The target was a STAS domain-containing protein from Thalassotalea euphylliae.

Target sequence: MFKAHCDYEISISDSIMYTTMRGVWNVEGVQQYFEDIKLKAEFVRHQPWVRIADTLEFEGGAMELMDALKEIQAWSLSNNCRYLFLVAPKPMNKTILDMHQATYENMKYVYSMEEAVSQAKAILKEK

Starting binder sequence: GLKTIADMIDEVEDLVKEAEKEVYSPNAKRVIKHTTDRGNDLLDAVEDALRNAPPEDAEELEKLIEKVNALLPRFVPLIDEYRYQITQ

This is the structural model for those sequences.
């Protein structure tokens, strides 16, 4: 078992889970992040919520971590998450995600935190 | 401009060739990181050109994009090895 490699922060405000991801990650790091997301999600998962992941400084990881990252969004959608916004991914990381067909349901790339927050709030104000 | 993108393509192609030769050398991390950073700069420049290029440049831009698309798959194994090495 390899030591977890990951650097992240998680906070919650108004049914939005904000995460910041930095550096290069391995699968063990994604597993640690997933466990923390599940713990933090107890504050929001009983009603609609949205995740905004700031990926400006995220460098990605080895290709075998893609299924682990996808599993986080699958779990989130099964637990009342409505959408994932990835903010400002590096172009090469976006390209690698697209090449690996690591398509996440209800996910979109955005290029400012302001745009992400505006769209998340619109989603959460649904009739 | 488009000449700048053409120059960046040539630079990135040379960097990819160097990284492919160095992938298992002591310099691998540095060479692959630098190559990836310049690849990101190229992709940013292409996206900017797609938004801002005048219609008379469209045919040349398409040819440059074809060259970029031919380079992109060569990054995948390099980036995989880099990420594997630094997460062990």
């Amino acid at each position: 078992m390899f030591k977890a490699h990951c650097d992240y922060e998680i906070s919650i405000s108004d049914s939005i889970m904000y995460t910041t991801m930095r550096g290069v990650w391995n699968v063990e790091g994604v597993q640690q992040y997933f466990e923390d997301i599940k713990l933090k999600a107890e504050f929001v998962r009983h009603q609609p919520w949205v995740r905004i992941a700031d990926t400006l400084e995220f460098e990605g990881g080895a290709m075998e971590l893609m299924d682990a990252l996808k599993e986080i969004q699958a779990w989130s959608l099964s637990n009342n998450c409505r959408y994932l916004f990835l903010v400002a991914p590096k172009p090469m990381n976006k390209t690698i995600l697209d090449m690996h067909q690591a398509t996440y349901e209800n996910m979109k790339y955005v290029y400012s935190m302001e745009e992400a927050v505006s769209q998340a709030k619109a989603i959460l104000k649904e009739k | 401009g488009l000449k700048t993108i053409a120059d960046m393509i040539d630079e990135v192609e040379d960097l990819v060739k160097e990284a492919e030769k160095e992938v298992y050398s002591p310099n691998a991390k540095r060479v692959i990181k630098h190559t990836t950073d310049r690849g990101n700069d190229l992709l940013d420049a292409v996206e900017d050109a797609l938004r801002n290029a005048p219609p008379e440049d469209a045919e040349e831009l398409e040819k440059l994009i074809e060259k970029v698309n031919a380079l992109l798959p060569r990054f995948v194994p390099l980036i995989d090895e880099y990420r594997y090495q630094i997460t062990q």

Every structure and every effect on binding described here was computed from a model of the complex, not measured.

The first mutant changed the binder's D to W at position 44, in helix 2, and D to F at position 80, in helix 3, and was predicted to improve binding. W44 rested against target P91, which the aspartate had only grazed. F80 gave up a hydrogen bond to the backbone of target M63 but lay against A62, M63 and I96. Aromatic rings probably suited these nonpolar surfaces better than carboxylates, though neither substitution could be credited alone. This mutant became the reference, the design on which later mutants were built and judged until another replaced it.

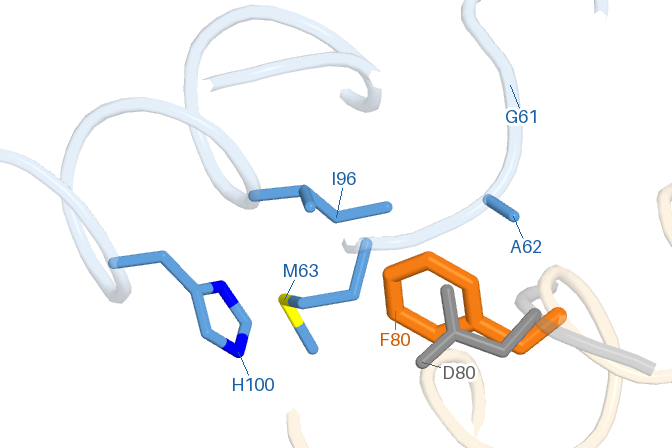
D to F at position 80 beside target A62, M63 and I96, with the old side chain gray, the new one orange and target residues blue. These views use one predicted model apiece and draw its polar contacts as dashes; the description keeps to bonds found in a majority of the models.

Combining N to Y at position 40 with F to M at position 80 gave a large predicted loss. In helix 2, N40 had touched target P91 and hydrogen-bonded to the backbone of M92. The mutant could not be placed reliably on the target, so its contacts and each substitution's share remained unknown.

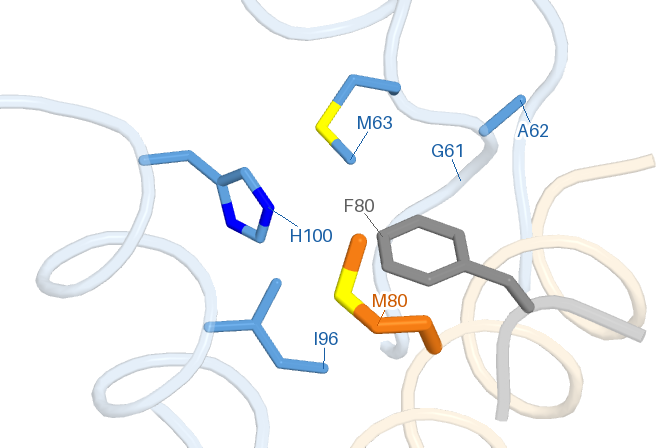
F to M at position 80, overlaid on the reference pose near target A62, M63 and I96.

Two helix 2 substitutions, K to A at position 33 and E to K at position 47, were predicted to impair binding severely. K33 had only brushed target E59, and E47 had skimmed target P91 and Y111. With no trustworthy model of the mutant complex, these light contacts explained little, although the altered charges may have mattered.

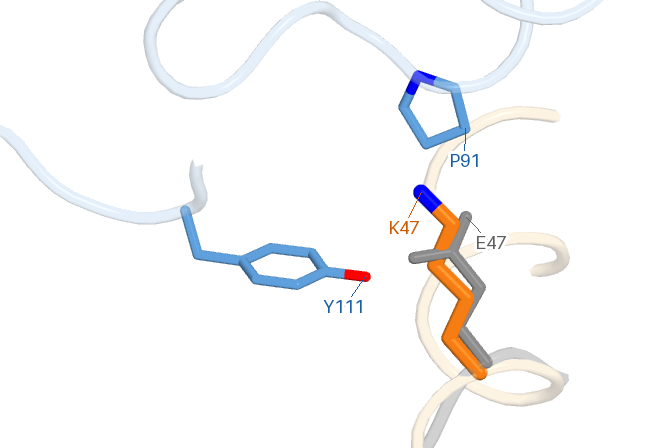
E to K at position 47, overlaid on the reference pose near target P91 and Y111.

On its own, I to K at position 79 was predicted to be strongly deleterious. The helix 3 isoleucine had nestled against target M92 and I96, and no dependable binding arrangement emerged with lysine. Burying a charge among those greasy side chains was the likely cost.

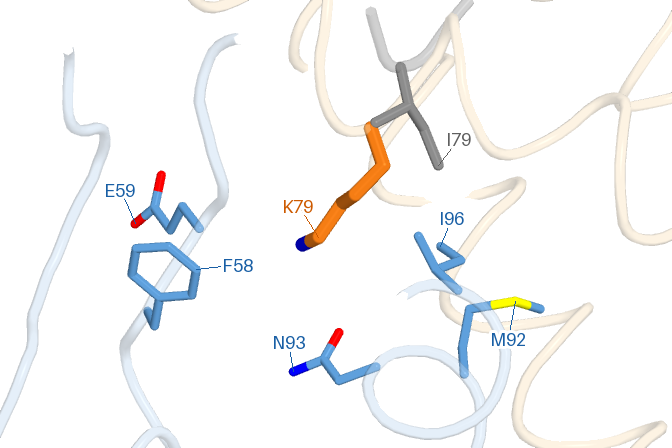
I to K at position 79, with target M92, N93 and I96.

A large predicted gain came from N to D at position 40, which was carried forward. Like asparagine, aspartate touched target P91 and hydrogen-bonded to the M92 backbone. Those residues lay at the start of a target helix, where exposed backbone NH groups generally favor a negative charge, so the same bond may have become stronger. Elsewhere, binder V76 gained contact with target I96, and binder F80 with target H100.

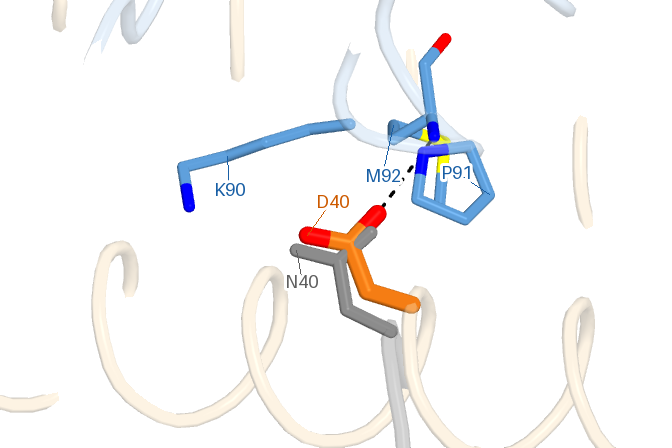
N to D at position 40, with target K90, P91 and M92.

The next mutant paired V to A at position 76 with F to L at position 80 and was predicted to impair binding. Both smaller side chains lost contact with target I96, and L80 also fell short of target H100. Binder R83 lost its hydrogen bond to the target G61 backbone. Thinner packing along helix 3 was a plausible cause, though the two effects could not be separated.

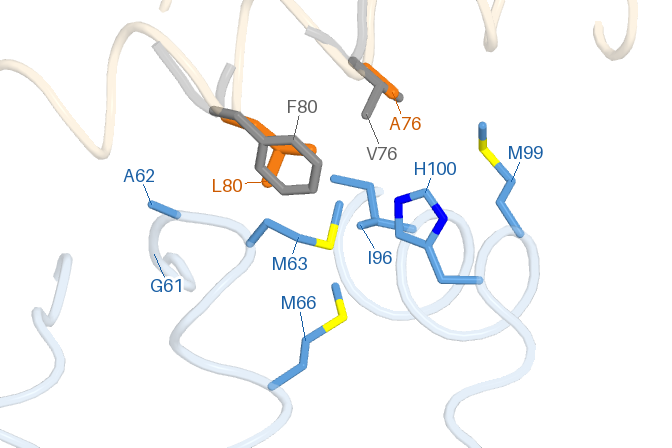
V to A at position 76 and F to L at position 80, with target M63, I96, M99 and H100.

Changing R to F at position 83, in helix 3, produced a large predicted loss. Arginine had lain along target V24, G60 and G61 while hydrogen-bonding to N93 and the backbones of E59 and G61. Phenylalanine covered much the same surface but made none of these bonds, suggesting that this target loop needed a hydrogen-bond donor.

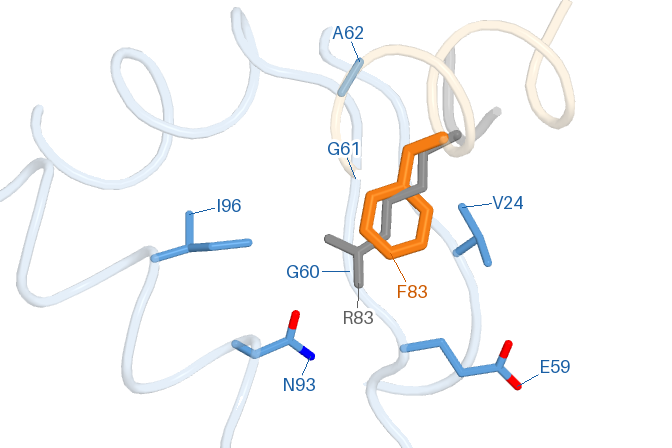
R to F at position 83, with target V24, E59, G60, G61 and N93.

R to M at position 83 was also predicted to be highly deleterious. Flexible methionine kept the contacts with target V24, G60 and G61, yet the hydrogen bonds again disappeared. This pointed to arginine's polar tip, more than the shape of its replacement, as the deciding feature.

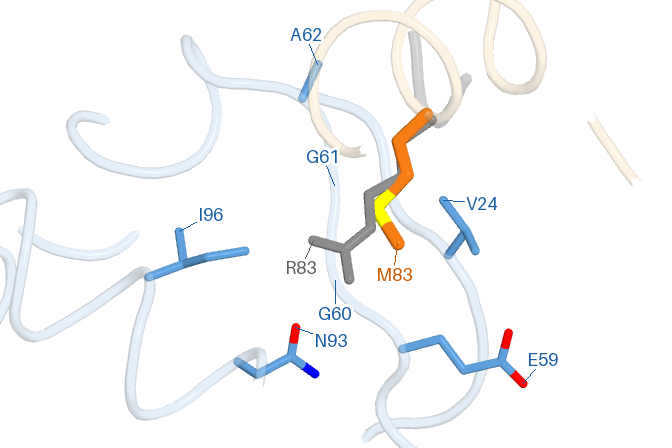
R to M at position 83, with target V24, E59, G60, G61 and N93.

The substitution F to Y at position 80 was predicted to impair binding sharply. Tyrosine retained the ring's contacts, added target G61 and hydrogen-bonded to target H100, so the contacts did not explain the result. Perhaps stripping water from the hydroxyl cost more than the new bond returned.

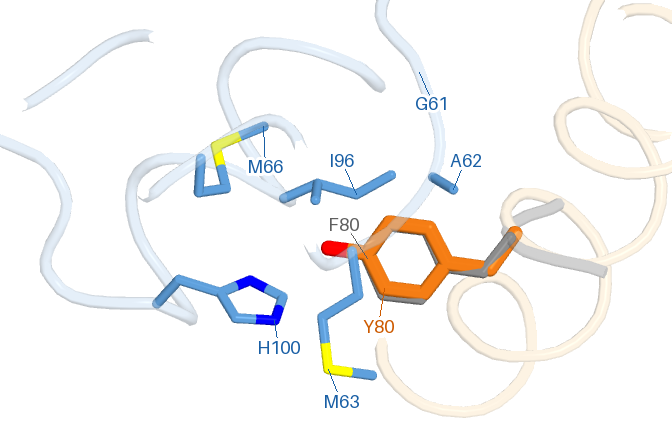
F to Y at position 80, with target G61, A62, M63, I96 and H100.

L to V at position 72, in helix 3, was predicted to be beneficial and entered the reference. Leucine had pressed against target M92, whereas valine only skirted M92, T95 and M99. Meanwhile, binder P73 gained contact with target M99. The shorter side chain may have let the helix settle more comfortably.

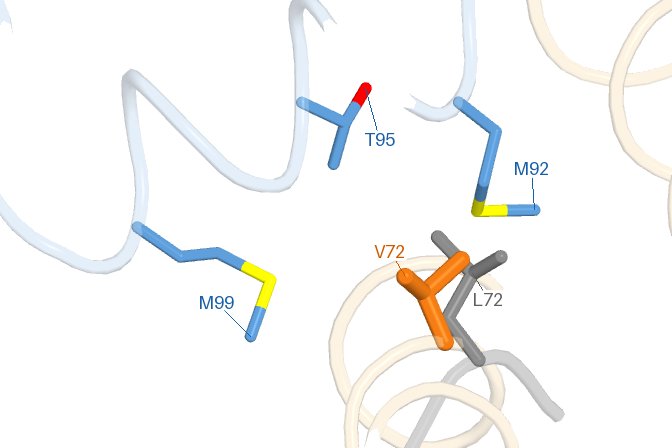
L to V at position 72, with target M92, T95 and M99.

Together, K to R at position 33 and I to P at position 79 brought a large predicted loss. In the reference, K33 formed a salt bridge with target E59, and I79 leaned on target M92. The mutant's placement was too uncertain to interpret. Arginine preserved the charge, while proline tends to break helices, making it the likelier but unproven culprit.

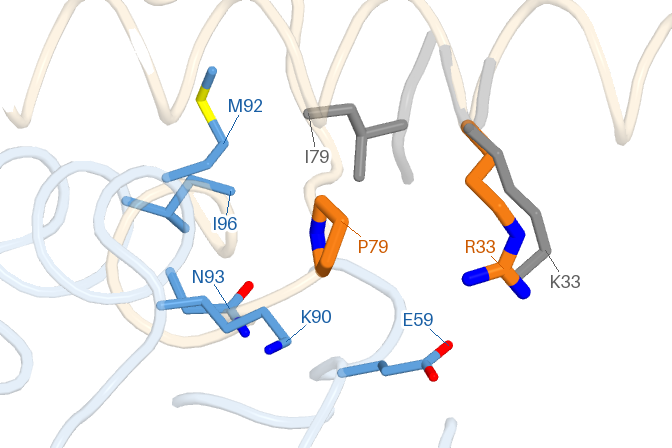
K to R at position 33 and I to P at position 79, overlaid on the reference pose near target E59, M92 and I96.

G to F at position 39, in helix 2, was predicted to be neutral and was not kept. The ring reached target M92, which glycine had hardly met, but binder P73 lost contact with target M99. Extra nonpolar bulk here seemed to be tolerated without net benefit.

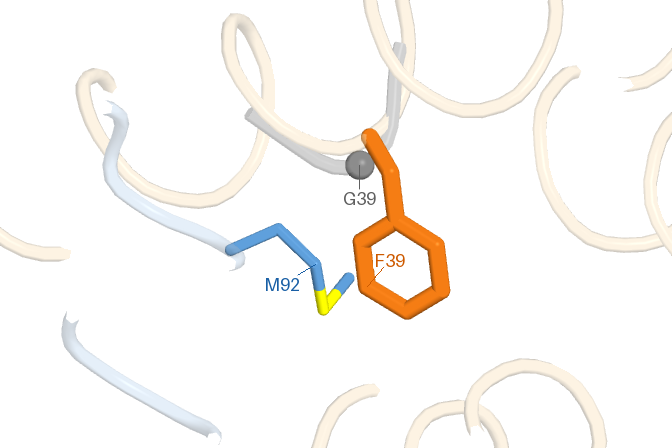
G to F at position 39, with target M92.

A mutant carrying I to Y at position 79 and R to F at position 83 was predicted to be strongly deleterious. Y79 left target M92 for I96 and hydrogen-bonded to target N93, while F83 lacked all of arginine's hydrogen bonds. The substitution at 83 could have accounted for much of the loss, leaving tyrosine's effect unclear.

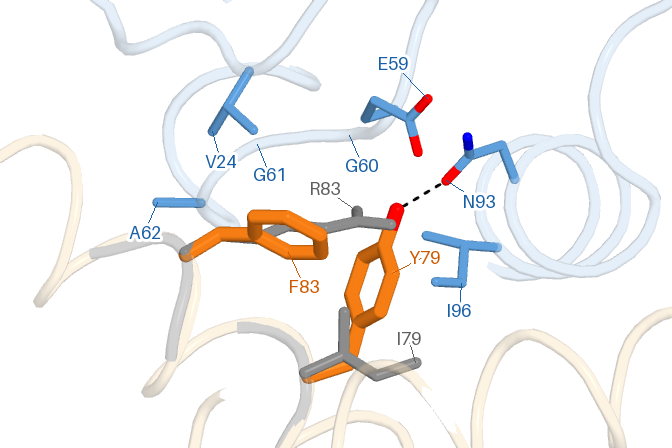
I to Y at position 79 and R to F at position 83, with target V24, G60, G61, N93 and I96.

Tried alone in the reference that now contained V72, R to F at position 83 gave a predicted loss, milder than before. The ring again lay over target V24 and E59 through G61 without hydrogen bonds. A new contact between binder Y84 and target A62 apparently did not make up for them.

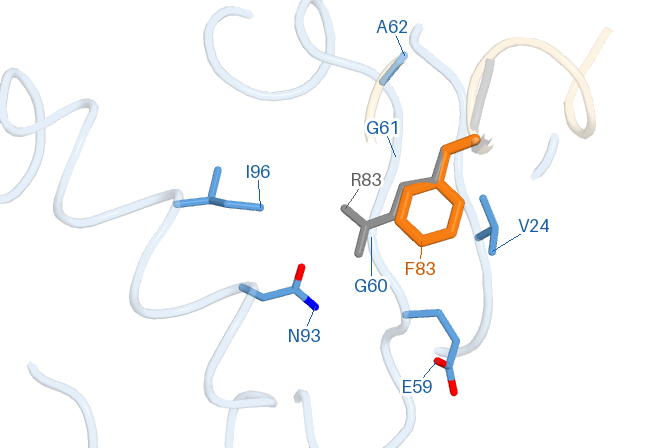
R to F at position 83, with target V24, E59, G60, G61 and A62.

With D to M at position 40, binding was predicted to be severely impaired. No reliable complex was obtained, but methionine's side chain was ill suited to replace aspartate's hydrogen bond to the target M92 backbone. Taken with the asparagine and tyrosine variants, this suggested a need for a short, polar acceptor.

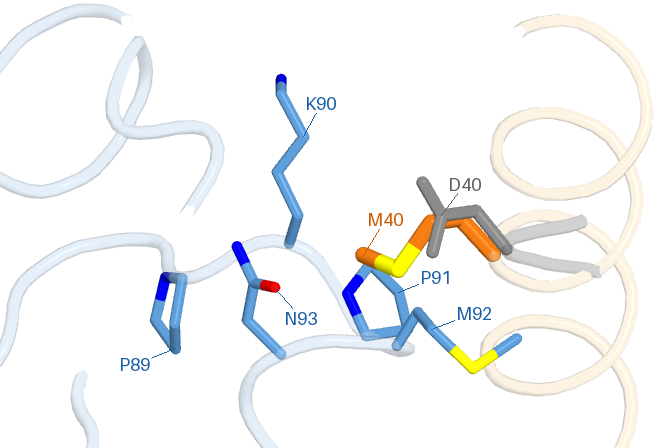
D to M at position 40, overlaid on the reference pose near target K90, P91 and M92.

K to W at position 33, together with L to F at position 43, led to a large predicted loss. Tryptophan touched target V24 and E59 but forfeited the salt bridge, while F43, also in helix 2, met target P91 and M92 as leucine had. Either the missing charge pair or crowding by the larger rings could have been responsible.

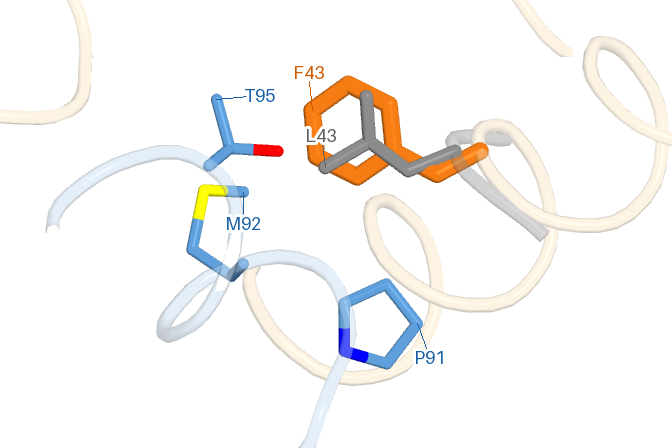
L to F at position 43, with target P91, M92 and T95.

The pairing of P to I at position 73 and I to L at position 79 was predicted to improve binding, and both were kept. The contacts offered little explanation: I73 only grazed target M99 and L79 only grazed target M92 and I96, although binder V72 now rested on target M99. Both new residues generally favor helices more than those they replaced, so a steadier helix 3 was one possible reason.

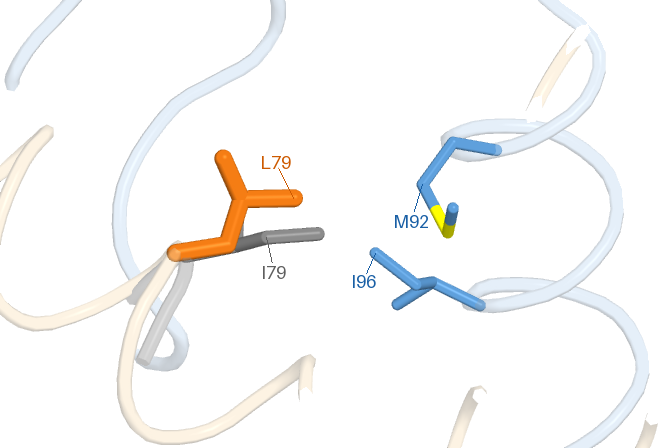
I to L at position 79, with target M92 and I96.

That mutant was the best design overall, a large predicted gain over the start. It carried the new residues D40, W44, V72, I73, L79 and F80.

Final binder sequence: GLKTIADMIDEVEDLVKEAEKEVYSPNAKRVIKHTTDRGDDLLWAVEDALRNAPPEDAEELEKLIEKVNALVIRFVPLLFEYRYQITQ

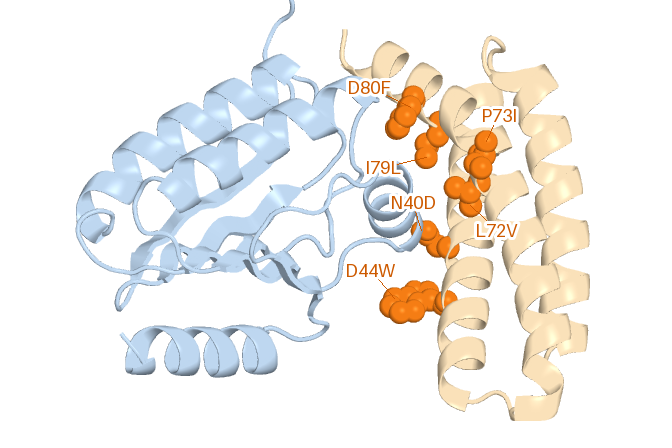
The whole final complex, with the target pale blue, the binder pale orange and side chains that differ from the start as orange spheres.

Overall, the predictions favored a binder with two polar anchors: aspartate at position 40 for the target M92 backbone, and arginine at position 83 for target N93 and the E59 and G61 backbones. Around these they favored nonpolar side chains, with binder F80 against target A62, M63 and I96, binder L43 and W44 over target P91, and binder V76 on target I96. Aliphatic residues suited positions 72, 73 and 79. Binder F75 on target M92, and binder residues 86 to 88 near target F2, H5 and V24 to N26, extended the interface but were never varied.

The predictions disfavored nonpolar replacements for either anchor, lysine at position 79 and tyrosine at position 80. On the weaker evidence of paired substitutions, they also argued against proline at 79, shrinking 76 and 80 together, and replacing binder K33 beside target E59.